# Side-chain replacements in an antibody Fv against a CHC2 zinc finger protein

The starting design was an antibody Fv modelled against a CHC2 zinc finger domain-containing protein from Negativicutes.

Target: MRDPRMEAFVQQVRAGTDILAVVQSYVSLKRKGNRYWGCCPFHSEKTASFSVVPSEGFFYCFGCHAGGDAFKFLSLIEHITPFEAILRQAEQLGIERPARKRDAQVHI

Starting Fv: VH: EVQLVESGGGLVQPGGSLRLSCAASGFTFGDYGMNWVRQAPGKGLEWVGFIGNNTKSATTEYSTSVKGRFTISRDNSKNTLYLQMNSLRAEDTAVYYCARLLGAGDFAFWGQGTLVTVSS VL: DIQMTQSPSSLSASVGDRVTITCRASSSVFLLHWYQQKPGKAPKLLIYDHSDLASGVPSRFSGSGSGTDYTLTISSLQPEDFATYYCQQEGITPLTFGQGTKLEIK

Backbone model:
Amino acid sequence: MRDPRMEAFVQQVRAGTDILAVVQSYVSLKRKGNRYWGCCPFHSEKTASFSVVPSEGFFYCFGCHAGGDAFKFLSLIEHITPFEAILRQAEQLGIERPARKRDAQVHI
Amino acid sequence: EVQLVESGGGLVQPGGSLRLSCAASGFTFGDYGMNWVRQAPGKGLEWVGFIGNNTKSATTEYSTSVKGRFTISRDNSKNTLYLQMNSLRAEDTAVYYCARLLGAGDFAFWGQGTLVTVSS
Amino acid sequence: DIQMTQSPSSLSASVGDRVTITCRASSSVFLLHWYQQKPGKAPKLLIYDHSDLASGVPSRFSGSGSGTDYTLTISSLQPEDFATYYCQQEGITPLTFGQGTKLEIK
């Protein structure tokens, strides 16, 4: 089912993606300890319950429980699939998508 | 000081309903997501569900064991969290805690719990 | 659902002993917390975010670990430390607790 080259591609893009940089394009964040805090962009709130943990590569909102990696964040904020988010990051990072063999078995 | 005080526990027959309340004080209640956690007699802790700090149409989440039977709500003007329990079963017998679990850099706080017994 | 498995389920120890309790998650978790619960009382937070001490918690308590494997250590057991300990993951719904580790006086 899963193409091993596609899995390696996804891991390469993940390793090259800085979640803090991604999130800071959309959310004003302040550092407190090893976390960065701001108001969640996914639900309406008055407090800074949205956090990014750059060392762990994830975000988590204590106010609404939205959470995940940078691709999940992009999928939520841009209303795209996680795979589309991966492709956008790959383009920004200069990482080429693997050529798809024989998946041209179209027809029928 | 932060205080959470549960009430509304008691004896109820299987298939019955019960509503629990949790009165909050000592913090800005509406700023925080809130949880219900239960503990059957002599057993471990089980998360029941969560309600978010949304300004409108609060996010809710439920464990699979209670989804469809329990409803979490809150009234921020009364600083009160609620748990409506319907179609109660013997396995719902537990002490029910309301809790402000860790969030936004604040420490976790738990109420004293209220006992619900579901028995014929 | 993330299953949290604590080891051991129960433990007998003496005052002054070093005690180690482990918590294993069925897959990687984001946030890991430790609670202490004494009979008839609500749980009390000890350690949050893997290794940070909650306010007022003595320094003999420490937490470590990452990914799926986490450890709570009590460096020199005191009489007030006999309790049940729970780990809890937060960040992946449903939130889940370990089954508990009961620490008793030997």

Nothing was measured; all structures and binding effects are computed predictions. Antibody residues are marked HC (heavy chain) or LC (light chain) and numbered sequentially along each chain; unmarked residues are the target's.

HC CDR-H2 lay against two target loops, His43 to Thr47 and Gly63 to Cys64. The LC covered Phe58, Tyr60 and Phe62, and LC Asp49 formed a salt bridge with Arg35.

## HC Phe29Ile, HC Lys56Glu, LC Phe30Leu

HC Phe29 had no stable target contact, HC Lys56 grazed Ser44, and LC Phe30 rested on Phe58. With these replacements, the modelled interface improved, and all were carried forward. LC Leu30 reached both Phe58 and Tyr60, and LC Glu90 gained a hydrogen bond to Tyr60. Leucine may fit this aromatic patch better, although its effect was not isolated.

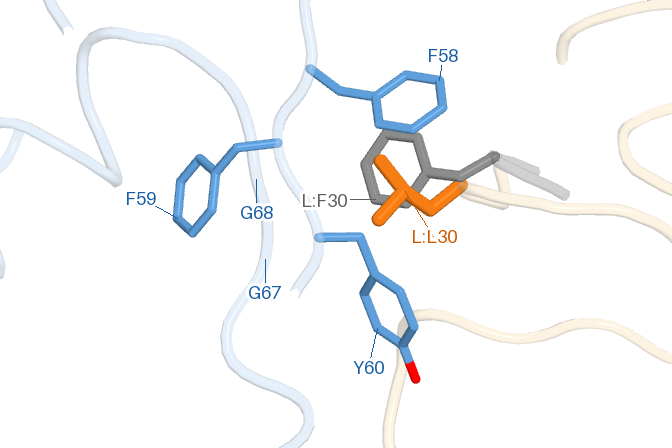
LC Phe30Leu near Phe58 and Tyr60, with the old side chain gray, the new orange and target residues blue. The close-ups each come from a single predicted structure, whose polar contacts are dashed; some don't hold up in repeat predictions, and the text doesn't count them.

## HC Gly52Ser, HC Leu101Ser, HC Gly105Asp

HC Gly52 skimmed Gly63 and Cys64, HC Gly105 skimmed Trp37, and HC Leu101 lacked a steady partner. The modelled interface improved, making this mutant the best design so far and the parent for what followed. HC Ser101 met Phe62, HC Asp105 approached Lys32, and hydrogen bonds joined HC Asn53 to Ser49 and the HC Ala104 backbone to Lys32. Together, the replacements may have settled both HC loops.

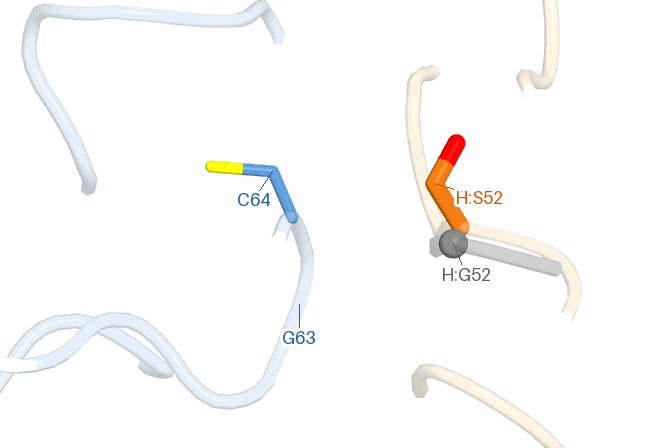
HC Gly52Ser beside Gly63 and Cys64.

## HC Asp105Ser, HC Asp106Ala, LC Tyr48Thr

Both HC aspartates lightly touched Lys32, as LC Tyr48 did Arg35. The modelled interface deteriorated sharply. These contacts vanished, along with the HC Ala104 backbone bonds, suggesting that the acidic pair helped position CDR-H3 near the lysine.

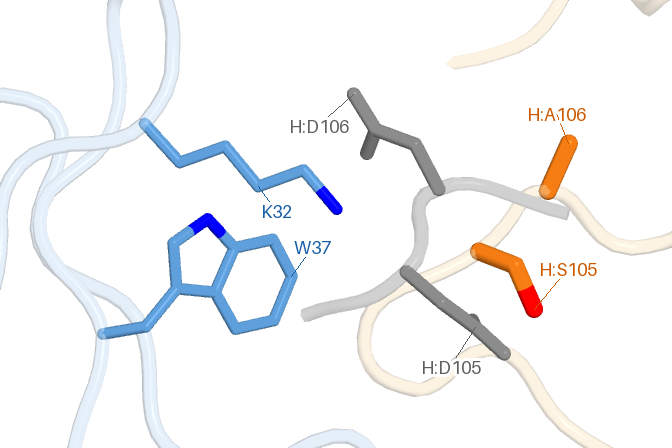
HC Asp105Ser and HC Asp106Ala near Lys32 and Trp37.

## HC Gly103Phe, LC Asp49Leu, LC His50Trp

HC Gly103 brushed Trp37 and Ala48, LC Asp49 paired with Arg35, and LC His50 contacted Glu56. This mutant's modelled interface deteriorated. HC Phe103 covered Thr47 to Ser49 and LC Trp50 met Phe58, but this packing apparently could not offset the lost salt bridge and hydrogen bonds.

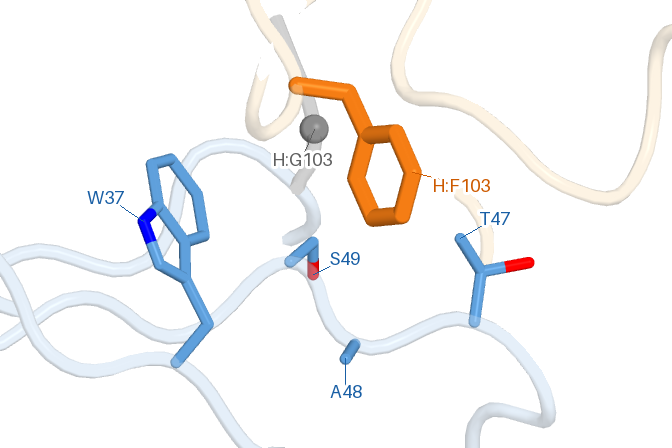
HC Gly103Phe near Trp37 and Thr47 to Ser49.

## HC Asp106Ala, LC Leu31Ile, LC Gly91Glu

LC Leu31 spanned Phe58, Tyr60 and Phe62, while HC Asp106 bordered Lys32 and LC Gly91 bordered Tyr60. A large deterioration of the modelled interface followed. LC Ile31 missed Phe62, and the other new residues held no contact. Isoleucine's earlier branching may fit the patch poorly.

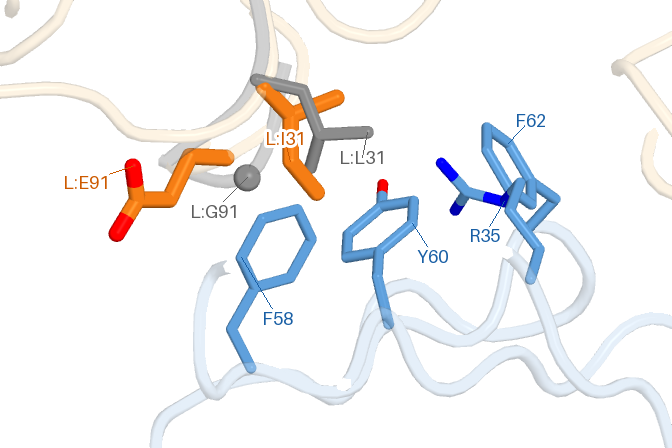
LC Leu31Ile and LC Gly91Glu near Phe58, Tyr60 and Phe62.

## HC Phe50Ala, HC Gly103Ala, LC Gly91Lys

HC Phe50 lay across Gly63, Cys64 and His65; HC Gly103 grazed Trp37 and Ala48, and LC Gly91 grazed Tyr60. The modelled interface deteriorated severely. No reliable pose emerged, so blaming the missing ring remains conjecture.

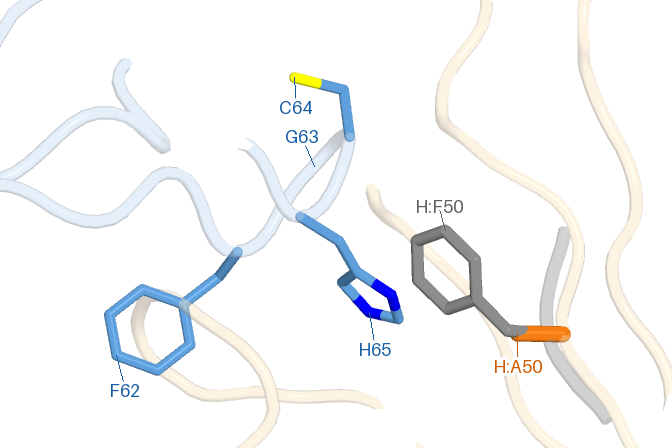
HC Phe50Ala, overlaid on the earlier pose, near Phe62 to His65.

## LC Leu30Ile, LC Gly91Ala, LC Leu95Phe

LC Leu30 covered Phe58, Tyr60 and Gly67, while LC Gly91 just reached Tyr60 and LC Leu95 just reached His65. Here the modelled interface deteriorated. LC Ala91 and LC Phe95 packed more closely, but LC Ile30 disengaged and HC Asn53 lost Gly63, which probably outweighed the gains.

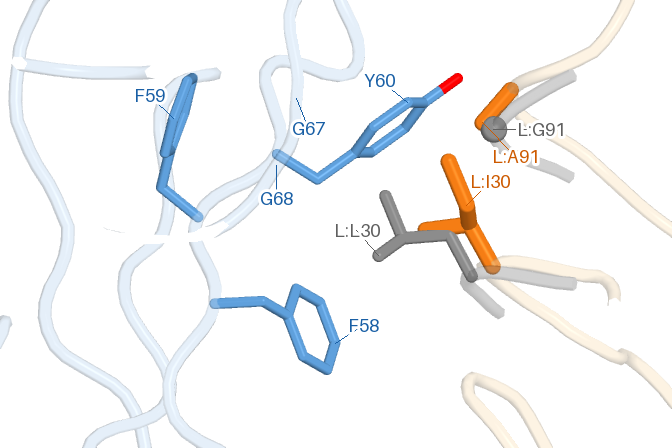
LC Leu30Ile and LC Gly91Ala near Phe58, Tyr60 and Gly67.

## HC Asp31Tyr, HC Gly103Ile, LC Leu30Trp

The HC Asp31 backbone bonded to Thr47, HC Gly103 skirted Trp37 and Ala48, and LC Leu30 occupied the aromatic patch. The modelled interface deteriorated greatly, leaving no dependable pose. The bulkier side chains may have crowded the site.

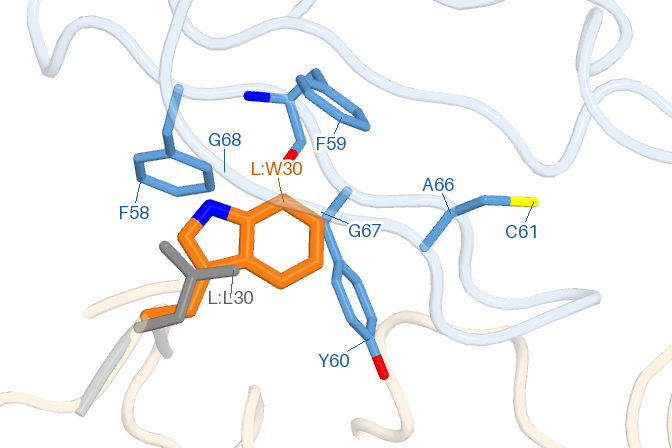
LC Leu30Trp, overlaid on the earlier pose, near Phe58, Tyr60 and Gly67.

## HC Ser52Asn, HC Leu102Val, LC Leu95Val

HC Leu102 leaned on Phe62; HC Ser52 brushed Gly63 and Cys64, and LC Leu95 brushed His65. Deterioration of the modelled interface was pronounced. HC Val102 retained Phe62, but HC Ser101 lost it and HC Asn53 lost its Gly63 backbone bond, perhaps because both loops shifted.

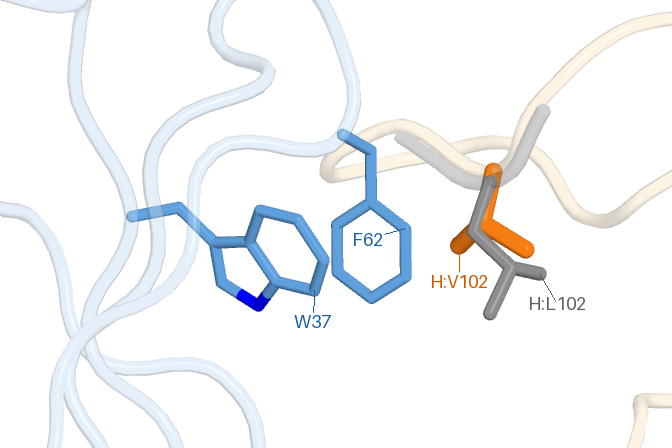
HC Leu102Val beside Trp37 and Phe62.

## HC Thr55Arg, LC Leu30Val, LC Asp49Val

HC Thr55 hydrogen-bonded to Ser44, LC Leu30 covered the aromatic patch, and LC Asp49 paired with Arg35. On replacement, the modelled interface deteriorated. HC Arg55 bonded to Ser44 only through its backbone, LC Val30 reached only Phe58, and LC Val49 touched Arg35 without balancing its charge. Each loss may have contributed.

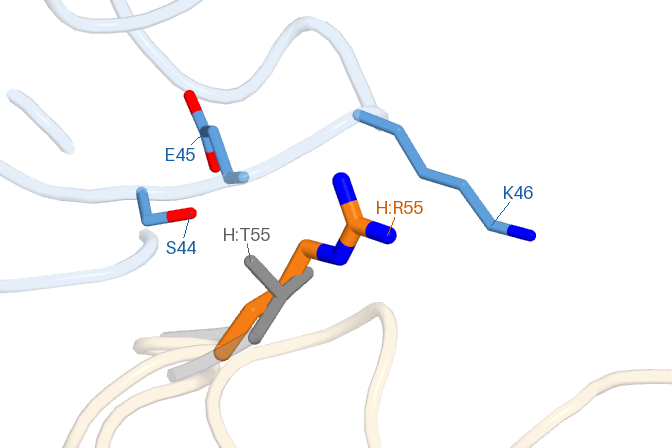
HC Thr55Arg beside Ser44, Glu45 and Lys46.

## HC Gly33Leu, HC Ser52Tyr, LC Tyr48Phe

HC Gly33 and HC Ser52 made glancing contacts around Gly63, and LC Tyr48 with Arg35. The modelled interface deteriorated markedly. HC Leu33 met Gly63 and His65, and HC Tyr52 bonded to Cys64, but HC Phe50 lost Gly63 and Cys64. The added bulk probably displaced it.

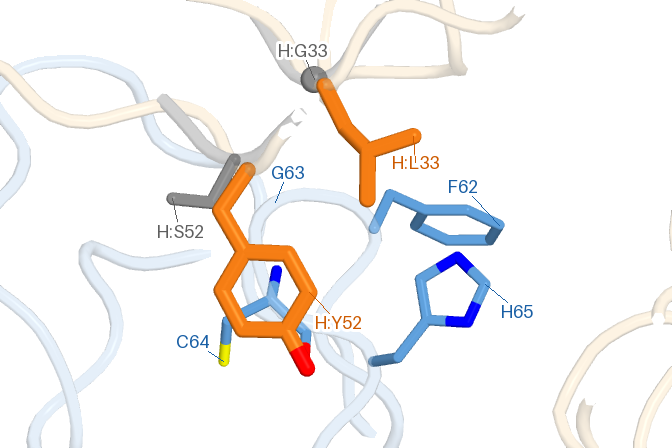
HC Gly33Leu and HC Ser52Tyr near Phe62 to His65.

## HC Gly33Glu, HC Phe50Asn, LC Leu95Tyr

HC Phe50 covered Gly63 to His65, with HC Gly33 and LC Leu95 at the edges of that stretch. This mutant's modelled interface deteriorated steeply. HC Asn50 held no contact and HC Glu61 lost His65, suggesting that a small amide could not substitute for the ring.

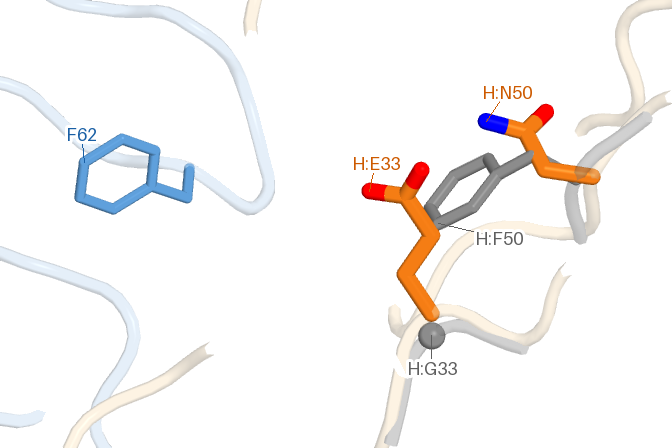
HC Phe50Asn and HC Gly33Glu near Phe62, with the earlier binder overlaid on the new pose.

## HC Tyr32Leu, HC Phe50His, HC Asp105Glu

HC Tyr32 rested on Thr47 and HC Phe50 on Gly63 to His65, while HC Asp105 grazed Lys32. The modelled interface deteriorated. HC Glu105 formed a salt bridge with Lys32 and HC His50 bonded to His65, but losing contact with Gly63 and Cys64 may have mattered more.

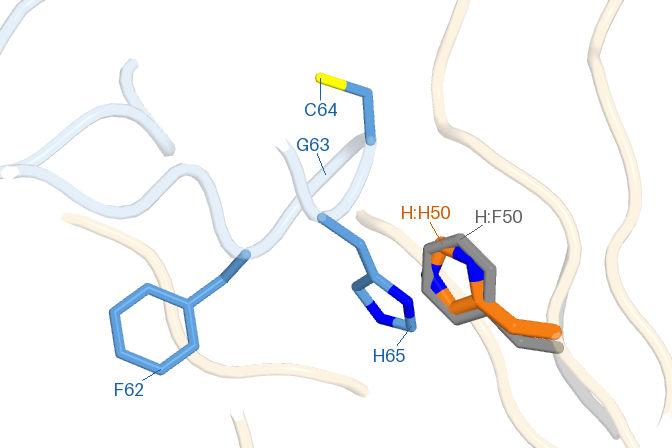
HC Phe50His near Phe62 to His65.

## HC Asn54Gly, HC Ser101Phe, HC Leu102Val

HC Asn54 contacted His43, and HC Ser101 and HC Leu102 contacted Phe62. The modelled interface held roughly level, and the replacements were not kept. Packing on Phe62, Ser44 and Glu45 diminished, while HC Ser52 closed on Cys64. The contacts do not readily explain this tolerance.

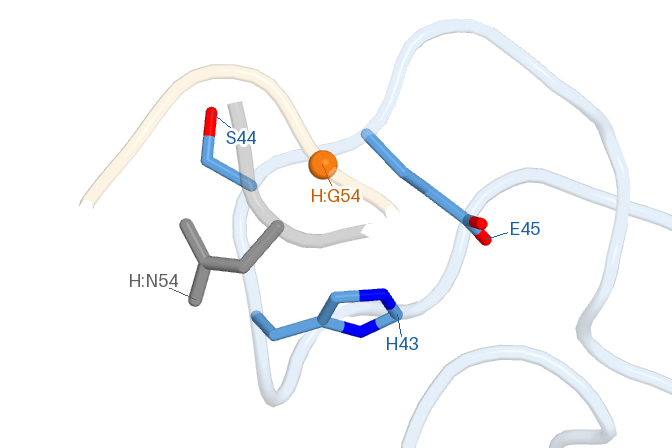
HC Asn54Gly beside His43, Ser44 and Glu45.

## HC Ser52Ile, LC Tyr48Asn, LC His50Ser

HC Ser52 skimmed Gly63 and Cys64, LC Tyr48 skimmed Arg35, and LC His50 lay against Glu56. These replacements made the modelled interface deteriorate. HC Ile52 pressed on Cys64, but the Glu56 contact disappeared and HC Thr55 loosened from Ser44, possibly because isoleucine nudged CDR-H2.

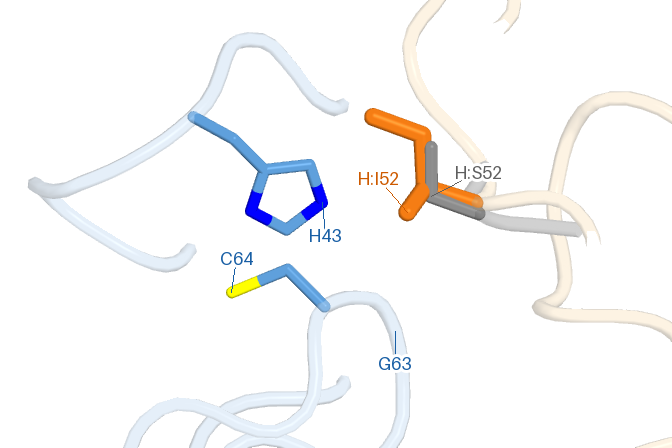
HC Ser52Ile near His43, Gly63 and Cys64.

## HC Asp31Tyr, HC Asp106Phe, LC Tyr48Phe

HC Asp31 bonded through its backbone to Thr47, HC Asp106 bordered Lys32, and LC Tyr48 bordered Arg35. The modelled interface deteriorated drastically. Exchanging acids for large rings may have been responsible, but no trustworthy pose was available to show it.

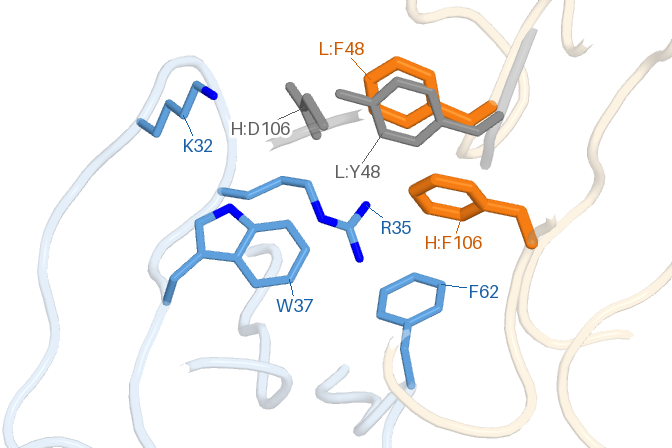
HC Asp106Phe and LC Tyr48Phe, overlaid on the earlier pose, near Lys32 and Arg35.

## HC Phe50Thr, HC Thr55Gln, LC Asp52Gln

HC Phe50 spanned Gly63 to His65, HC Thr55 bonded to Ser44, and LC Asp52 formed a salt bridge with Arg35. The modelled interface suffered a large deterioration. HC Thr50 reached only His65, HC Gln55 lacked threonine's hydroxyl bonds, and LC Gln52 turned to Asn34. Weakening several anchors at once probably explains the result.

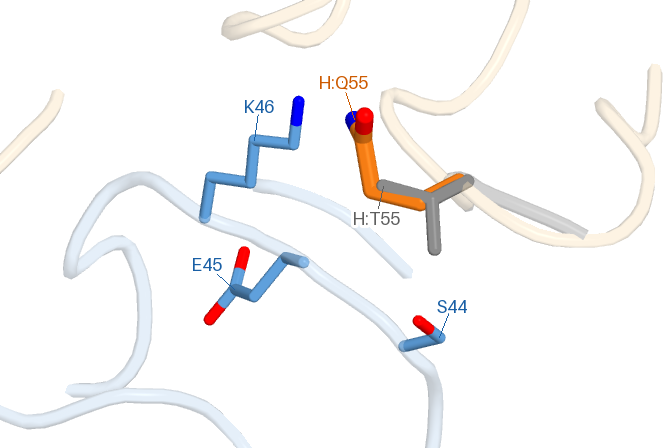
HC Thr55Gln beside Ser44, Glu45 and Lys46.

## HC Asp31Pro, HC Phe50Tyr, HC Asn53Thr

HC Asp31 bonded to Thr47, HC Phe50 covered Gly63 to His65, and HC Asn53 hydrogen-bonded to His43, Glu45, Ser49 and Gly63. The modelled interface deteriorated badly, with no credible pose. Threonine probably could not reproduce the asparagine's network, though the other replacements may share responsibility.

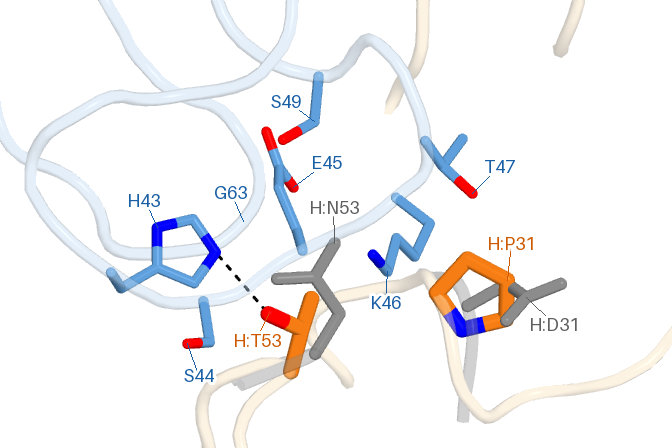
HC Asn53Thr and HC Asp31Pro near His43, Glu45, Thr47 and Ser49.

## The best design and what the predictions favor

The best design overall combined HC Phe29Ile, HC Gly52Ser, HC Lys56Glu, HC Leu101Ser, HC Gly105Asp and LC Phe30Leu. Its modelled interface improved greatly over the start and was predicted with moderate confidence.

Final Fv: VH: EVQLVESGGGLVQPGGSLRLSCAASGFTIGDYGMNWVRQAPGKGLEWVGFISNNTESATTEYSTSVKGRFTISRDNSKNTLYLQMNSLRAEDTAVYYCARSLGADDFAFWGQGTLVTVSS VL: DIQMTQSPSSLSASVGDRVTITCRASSSVLLLHWYQQKPGKAPKLLIYDHSDLASGVPSRFSGSGSGTDYTLTISSLQPEDFATYYCQQEGITPLTFGQGTKLEIK

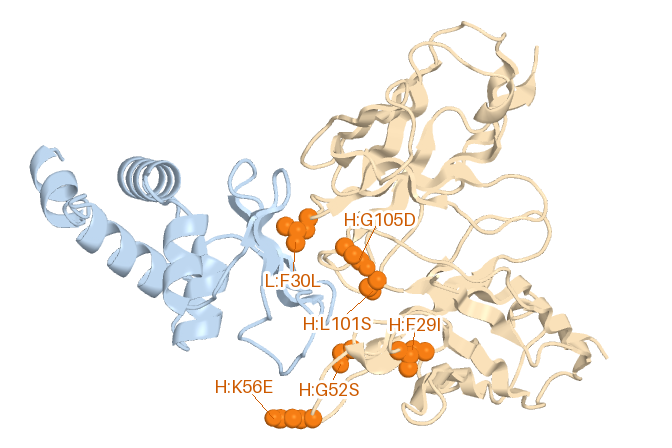
The final complex, with the target pale blue, the binder pale orange and changed side chains as orange spheres.

Because replacements came in groups, preferences at single positions are inferences. On the target's loops, the predictions favored a phenyl ring at HC 50 over Gly63 to His65, an asparagine amide at HC 53 bridging both loops, and a threonine hydroxyl at HC 55 for Ser44. Leucines at LC 30 and LC 31 suited the aromatic patch of Phe58, Tyr60 and Phe62. Aspartates suited the basic residues, with LC 49 and LC 52 facing Arg35, and HC 105 and HC 106 near Lys32.

The predictions disfavored mutants that removed those acids, put β-branched residues at LC 30 or LC 31, or enlarged HC Gly33, HC Ser52, HC Gly103 or LC Gly91. New contacts generally did not compensate for disturbing the existing anchors.